# Side-chain swaps in a minibinder against a HEAT repeat protein

The target was a HEAT repeat domain-containing protein from Chloroflexota.

Target sequence: MTSPSCSLTKAINGFQHHKSHYPFRHLLNKMKELLADLTSGDDARAEKAIIPLVELGKVAIGPLLELTRSQNEDTRWWAIRALSASPHTQTLDLIPLLNDSSSSVRAATALAIMNHPSEEATEALIKTLYDEDTLTANLASNALVKIGSHTTPSLLKVMEEANTNVRILAIRALAEIKDHRAIPVMMKCLNNEHESAVIQYWAVQGLDKLGLDMVYINP

Starting binder: SRILFADRFGDVLLVIDEEGILTITTPEGVFRYELSGFDFVLDPLSLPVQWFAILMIRNYRAEMARRRR

Predicted starting complex, target first:
Amino acid sequence: MTSPSCSLTKAINGFQHHKSHYPFRHLLNKMKELLADLTSGDDARAEKAIIPLVELGKVAIGPLLELTRSQNEDTRWWAIRALSASPHTQTLDLIPLLNDSSSSVRAATALAIMNHPSEEATEALIKTLYDEDTLTANLASNALVKIGSHTTPSLLKVMEEANTNVRILAIRALAEIKDHRAIPVMMKCLNNEHESAVIQYWAVQGLDKLGLDMVYINP
Amino acid sequence: SRILFADRFGDVLLVIDEEGILTITTPEGVFRYELSGFDFVLDPLSLPVQWFAILMIRNYRAEMARRRR
Repeated sequence: MTSPSCSLTKAINGFQHHKSHYPFRHLLNKMKELLADLTSGDDARAEKAIIPLVELGKVAIGPLLELTRSQNEDTRWWAIRALSASPHTQTLDLIPLLNDSSSSVRAATALAIMNHPSEEATEALIKTLYDEDTLTANLASNALVKIGSHTTPSLLKVMEEANTNVRILAIRALAEIKDHRAIPVMMKCLNNEHESAVIQYWAVQGLDKLGLDMVYINP
Repeated sequence: SRILFADRFGDVLLVIDEEGILTITTPEGVFRYELSGFDFVLDPLSLPVQWFAILMIRNYRAEMARRRR
């Protein structure tokens, strides 16, 4: 049986030589230009780079994750903004950025996790409810709502252990999650005359959203 | 009060004044947030508007830090 490889090998080698370097080099140059725009320090240039970077697909994820390790806060911020917009971003890669030294980066990370909700972020987001930056803490509460009822046990523990400000964030999240397991805590808040008025407001909202009205609430 | 930052995102107008009040005007309503406060809620806003808002808040905070130096 004679090998067909001579003619086929020449065609394959010619095809590979002709095509293999040109498309990759063009893609690499395009990505470098977009990353330069993203990190330019000009908000308009950075914003315009987001959609084109997402359109590059998975190939952009590694370079963007590298940028989240930059010493430049603005660079880390815009990298997270771009990662948030990509469907290829893994929530696991965002979670460590909740510990960033910059409150602006932590806030952006909490917002990015809202767009990439995953149960594995639950404990880090619970910790972030205690963040000294109230914007960051509020965004973490919203991200817990997006994850959903799997976060309910952890939020109930916050209601038992935290100060009033953090409990506001937890009860608000519980009200939005609409998990029946929060009913006892909501009733307890309403029956406590010394409880924060804001916490009582969210307890009422949570019970109303679960279909429990004034019949079950002591007026 | 004097306006420090104003910008538009589609039909949404965002304004931060000297007192650190962010006002977001949409076709559906007006939302006001005290940026130095302990409780402000962005979740009625769409995700794109939230990204634009936290960018403006970041820029506002950077400007206030610069003025303290």

All the structures and binding outcomes described here were computed predictions, with nothing measured at the bench.

## Trial 1: Gln50Asp

Gln50, on the binder's helix, rested against target Leu111. Carrying Gln50Asp, the modelled complex appeared far less stable than with the starting binder. Aspartate only grazed Leu111, the pose shifted, and binder Leu47 and Ile54 lost contacts. A charge beside a hydrophobic patch was probably costly.

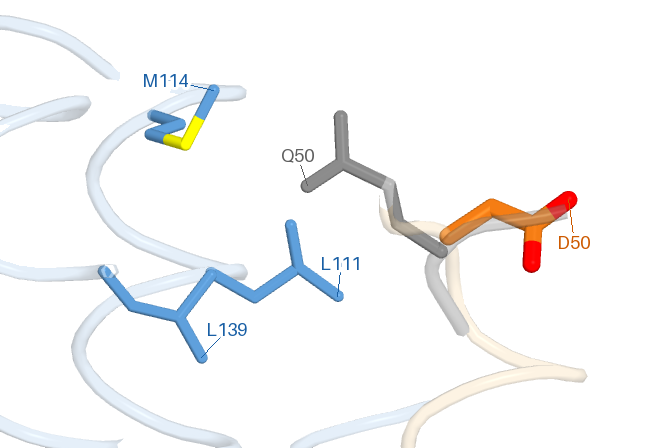
Gln50Asp, with the old side chain gray, the new one orange, and target Leu111, Met114 and Leu139 blue. In every panel, a dashed line is a polar contact in that particular model; the discussion ignores those that don't recur across predictions.

## Trial 2: Phe40Leu

Phe40, in a binder loop, touched target Leu135. Phe40Leu was predicted to benefit binding, and it became the running best. Leucine touched the same residue, so the contacts did not explain the gain, though a smaller hydrophobic group may have fitted more comfortably.

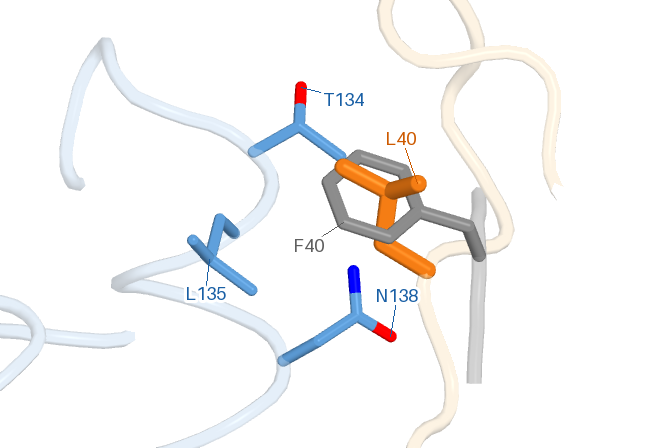
Phe40Leu beside target Thr134, Leu135 and Asn138.

## Trial 3: Arg58Leu

Back on the binder's helix, Arg58 formed salt bridges with target Asp43 and Asp74 and lay against Trp77 and Ser104. Variant Arg58Leu showed a loss in predicted affinity. Leucine kept the packing but neither salt bridge, which suggested that the charge mattered.

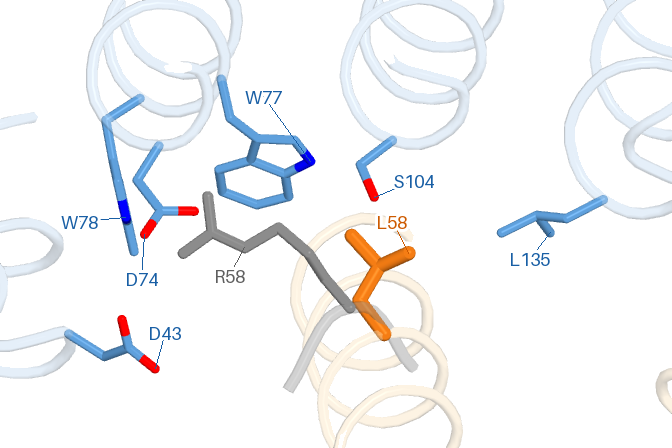
Arg58Leu among target Asp43, Asp74, Trp77 and Ser104.

## Trial 4: Leu40Pro

The binder's Leu40 leaned on target Leu135. Leu40Pro gave a worse binder in the prediction. Proline made no lasting contact with the target, probably because its ring reached less far and constrained the loop.

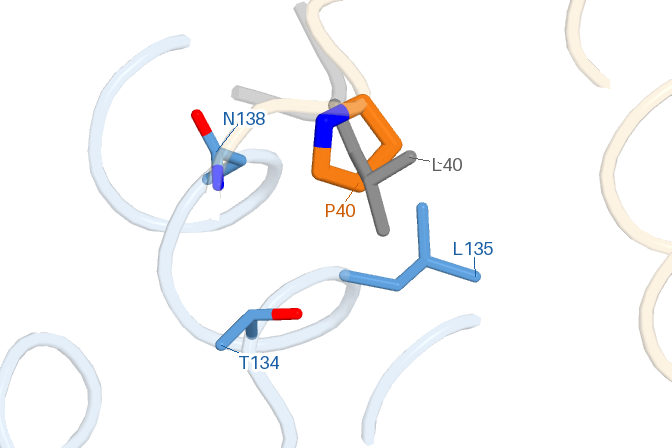
Leu40Pro near target Thr134, Leu135 and Asn138.

## Trial 5: Asp43Gln

The binder had an Asp43 of its own, in a loop against target Asn142. The complex bearing Asp43Gln was predicted to be about as tight as the running best, and the swap was not kept. Glutamine also met Asn142, so the negative charge seemed dispensable.

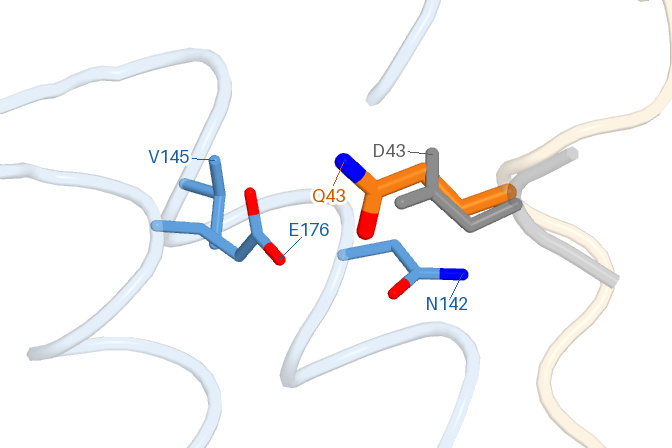
Binder Asp43Gln with target Asn142, Val145 and Glu176.

## Trial 6: Arg58Tyr

This trial replaced binder Arg58, the partner of target Asp43 and Asp74, with an aromatic residue. With Arg58Tyr, the computed complex appeared less stable than the running best. Tyrosine touched target Glu73, Asp74, Trp77 and Ser104 and hydrogen-bonded to Asp74, which apparently could not make up for the salt bridges.

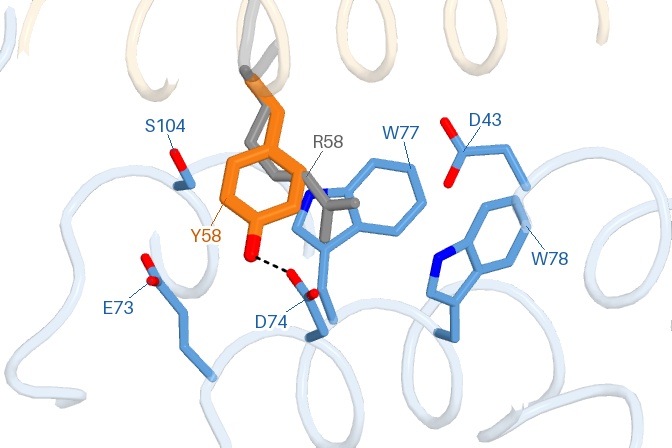
Arg58Tyr among target Asp43, Glu73, Asp74 and Trp77.

## Trial 7: Arg58Met

Besides pairing with the aspartates, binder Arg58 lay along target Trp77 and Ser104. Relative to the running best, Arg58Met was predicted to be highly detrimental to binding. Methionine retained only Ser104. Losing Trp77 as well as the charge may explain why it fared worse than leucine or tyrosine.

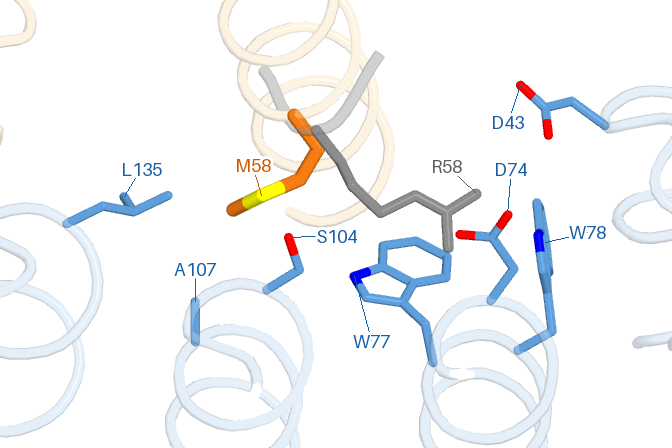
Arg58Met with target Asp43, Asp74, Trp77 and Ser104.

## Trial 8: Ile54Lys

Ile54, on the binder's helix, nestled among target Trp77, Ala108, Leu111 and Leu135. Variant Ile54Lys showed a large loss in computed affinity. The binder could not be placed reliably, so its new contacts were unknown. Burying a charge among those nonpolar side chains was the likely problem.

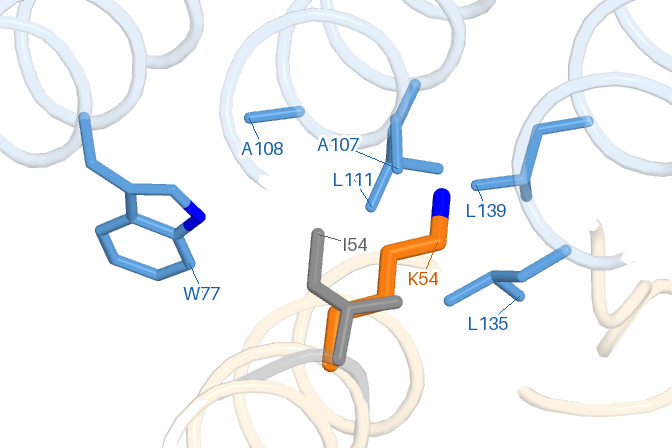
Ile54Lys, laid onto the earlier design's pose, amid target Trp77, Ala108, Leu111 and Leu135.

## Trial 9: Leu55Met

Next door, binder Leu55 touched target Asp43, Trp77 and Trp78. Leu55Met brought essentially no change in predicted binding and was set aside. Methionine reached the same residues, and its similar size and hydrophobic character probably let it do the same job.

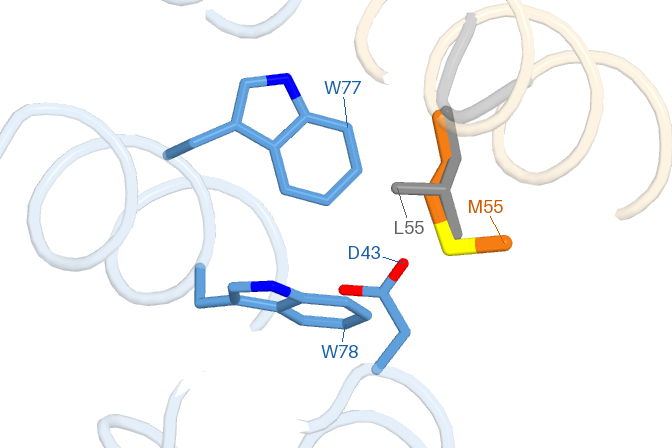
Leu55Met against target Asp43, Trp77 and Trp78.

## Trial 10: Asp43Ser

Here serine replaced the binder's Asp43, the loop residue lying against target Asn142. The complex bearing Asp43Ser was predicted to be tighter, and the swap joined Phe40Leu in the running best. Serine hardly reached Asn142, so added contact did not explain the gain. A smaller side chain may have eased crowding.

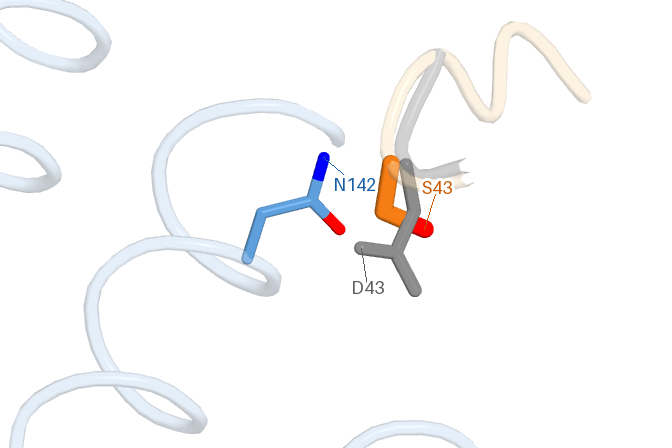
Binder Asp43Ser beside target Asn142.

## Trial 11: Arg58Lys

Binder Arg58 still bridged target Asp43 and Asp74. Carrying Arg58Lys, the modelled complex appeared about as stable as the running best, so arginine stayed. Lysine kept the salt bridge to Asp74 and the packing against target Trp77 and Ser104. A positive charge on a long side chain seemed sufficient, even without the bridge to Asp43.

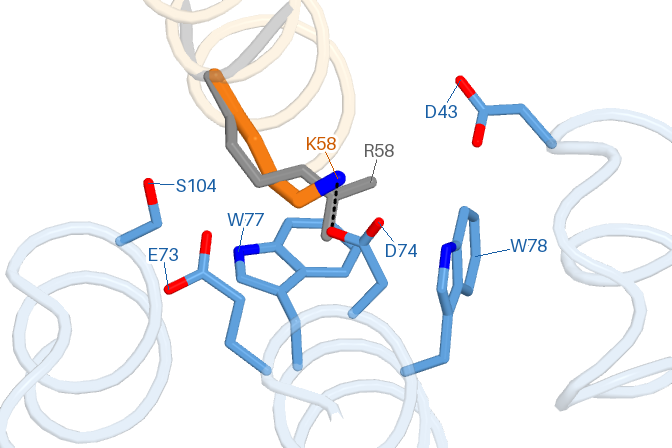
Arg58Lys among target Asp43, Asp74, Trp77 and Ser104.

## Trial 12: Ser43Asn

The binder's Ser43 only brushed target Asn142. Ser43Asn was predicted to be detrimental to binding relative to the running best. Asparagine restored the fuller contact that aspartate and glutamine had made, supporting the idea that small size counted for more here than touching Asn142.

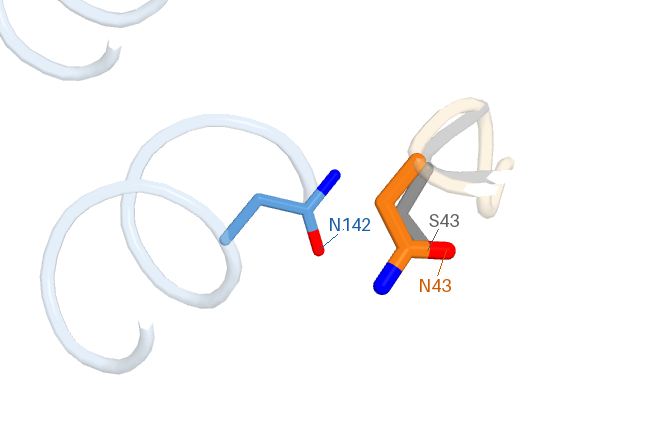
Ser43Asn next to target Asn142.

## Trial 13: Leu40Ala

This swap shortened binder Leu40, which sat against target Leu135. For variant Leu40Ala, predicted affinity fell. Alanine only skimmed target Leu135 and Asn138. Like proline, it probably lacked the reach to cover this surface.

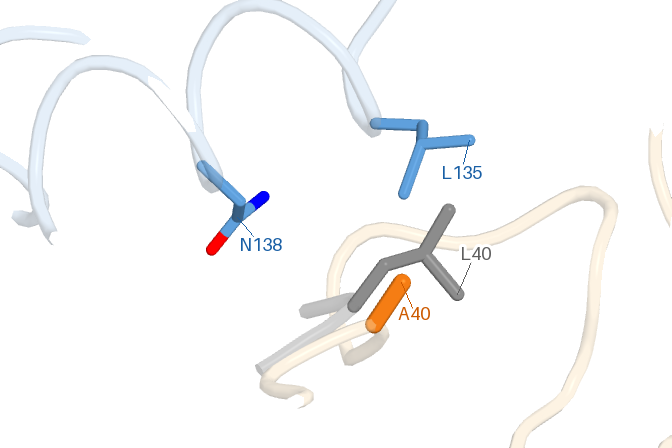
Leu40Ala near target Leu135 and Asn138.

## Trial 14: Arg58Tyr

Tyrosine again replaced the arginine that paired with target Asp43 and Asp74, now in a binder carrying Ser43. Arg58Tyr made a worse binder by prediction. The ring formed the same contacts as before, while binder Phe38 lost its hold on target Asn138 and Ile168. The missing charge remained the likeliest cause.

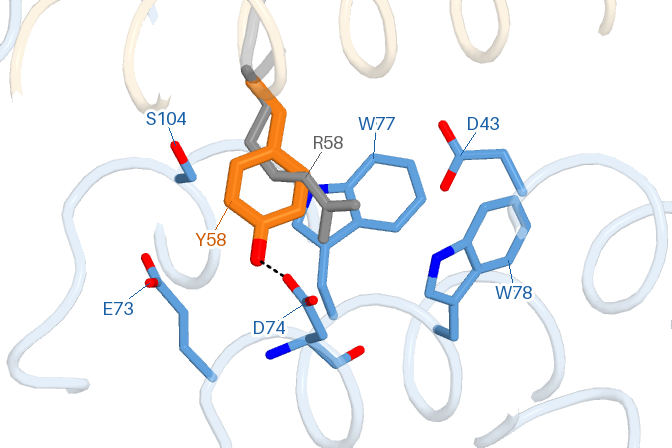
Arg58Tyr with target Asp43, Glu73, Asp74 and Trp77.

## Trial 15: Phe38Lys

Phe38, in the binder's loop, touched target Thr134 and Ile168, and its backbone hydrogen-bonded to Asn138. The complex bearing Phe38Lys was expected to be about as tight as the running best, and phenylalanine stayed. Lysine kept the backbone bond and added a hydrogen bond to target Asn165, perhaps offsetting the lost packing.

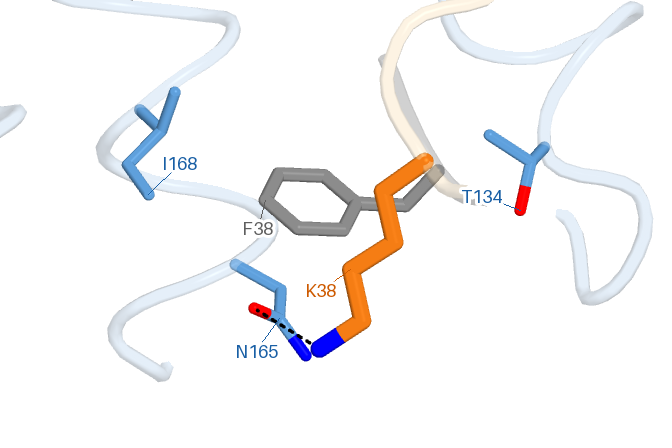
Phe38Lys beside target Thr134, Asn165 and Ile168.

## Trial 16: Leu47Phe

Leu47, on the binder's helix, met target Leu111 and Asn115. With Leu47Phe, the modelled complex appeared less stable than the running best. Phenylalanine kept those partners and added target Met114, but binder Phe38 lost its contacts with target Asn138 and Ile168. Accommodating the ring may have disturbed the fit elsewhere.

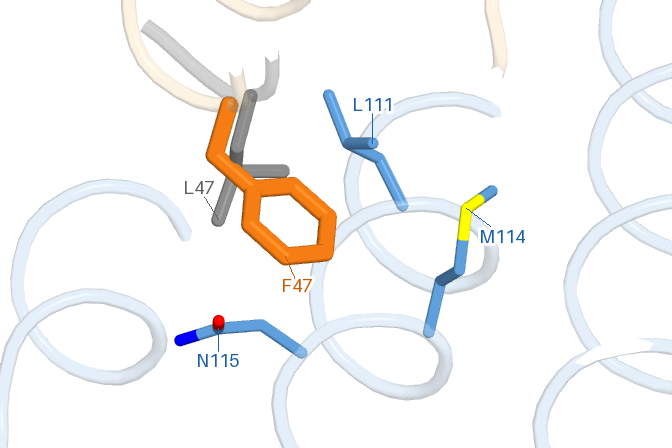
Leu47Phe against target Leu111, Met114 and Asn115.

## Trial 17: Gln50Asp

Gln50 still rested on target Leu111, in a binder that now had Leu40 and Ser43. Gln50Asp was predicted to be severely detrimental to binding. Aspartate again scarcely met Leu111, and binder Leu47 came away from target Leu111 and Asn115. The repeat suggested that a short, charged side chain suited this patch poorly in either background.

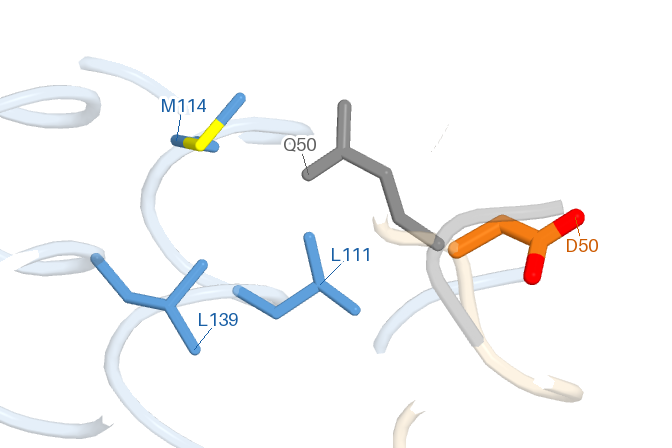
Gln50Asp near target Leu111, Met114 and Leu139.

## Trial 18: Val41Asn

Val41, in the binder's loop, lay against target Arg172. Variant Val41Asn showed a gain in predicted affinity and became the running best. Asparagine kept that contact and hydrogen-bonded to target Asn142, while binder Leu40 gained packing against target Asn138. The amide probably helped seat the loop on this polar surface.

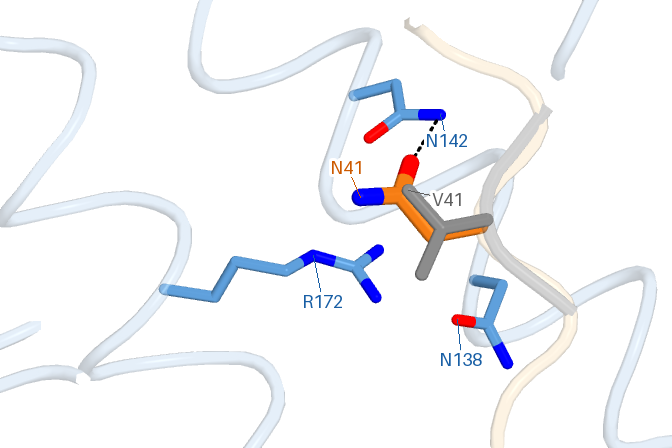
Val41Asn with target Asn138, Asn142 and Arg172.

## Phe40Leu + Val41Asn + Asp43Ser

The best design overall carried Phe40Leu + Val41Asn + Asp43Ser, all in the loop. It was predicted to bind far better than the starting binder, with a confidently modelled interface.

Final binder: SRILFADRFGDVLLVIDEEGILTITTPEGVFRYELSGFDLNLSPLSLPVQWFAILMIRNYRAEMARRRR

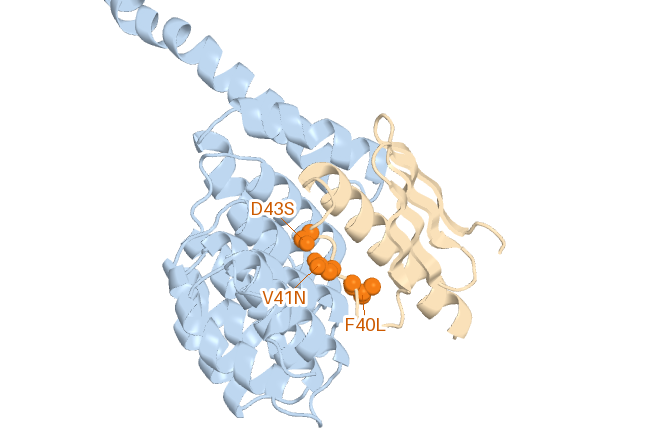
The whole final complex, with the target pale blue, the binder pale orange and the side chains that differ from the start as orange spheres.

So what did this target want from a binder? The predictions favored a helix that laid Leu47, Trp51, Ile54, Leu55 and Ile57 across the hydrophobic surface around target Trp77, Leu111 and Leu135. Leucine did better than phenylalanine at binder position 47, methionine could stand in at 55, and neutral glutamine suited 50. Position 58 called for a positive charge, arginine or lysine, facing target Asp74. Binder Asn59 hydrogen-bonded to target Asp43 and binder Arg61 paired with target Asp133, although these, like Trp51 and Ile57, were never varied.

In the binder's loop, the predictions favored leucine at 40, a hydrogen-bonding asparagine at 41 and a small serine at 43, while 38 accepted phenylalanine or lysine. They argued against proline or alanine at 40, against an uncharged residue at 58, and strongly against bringing charge to the hydrophobic patch through aspartate at 50 or lysine at 54.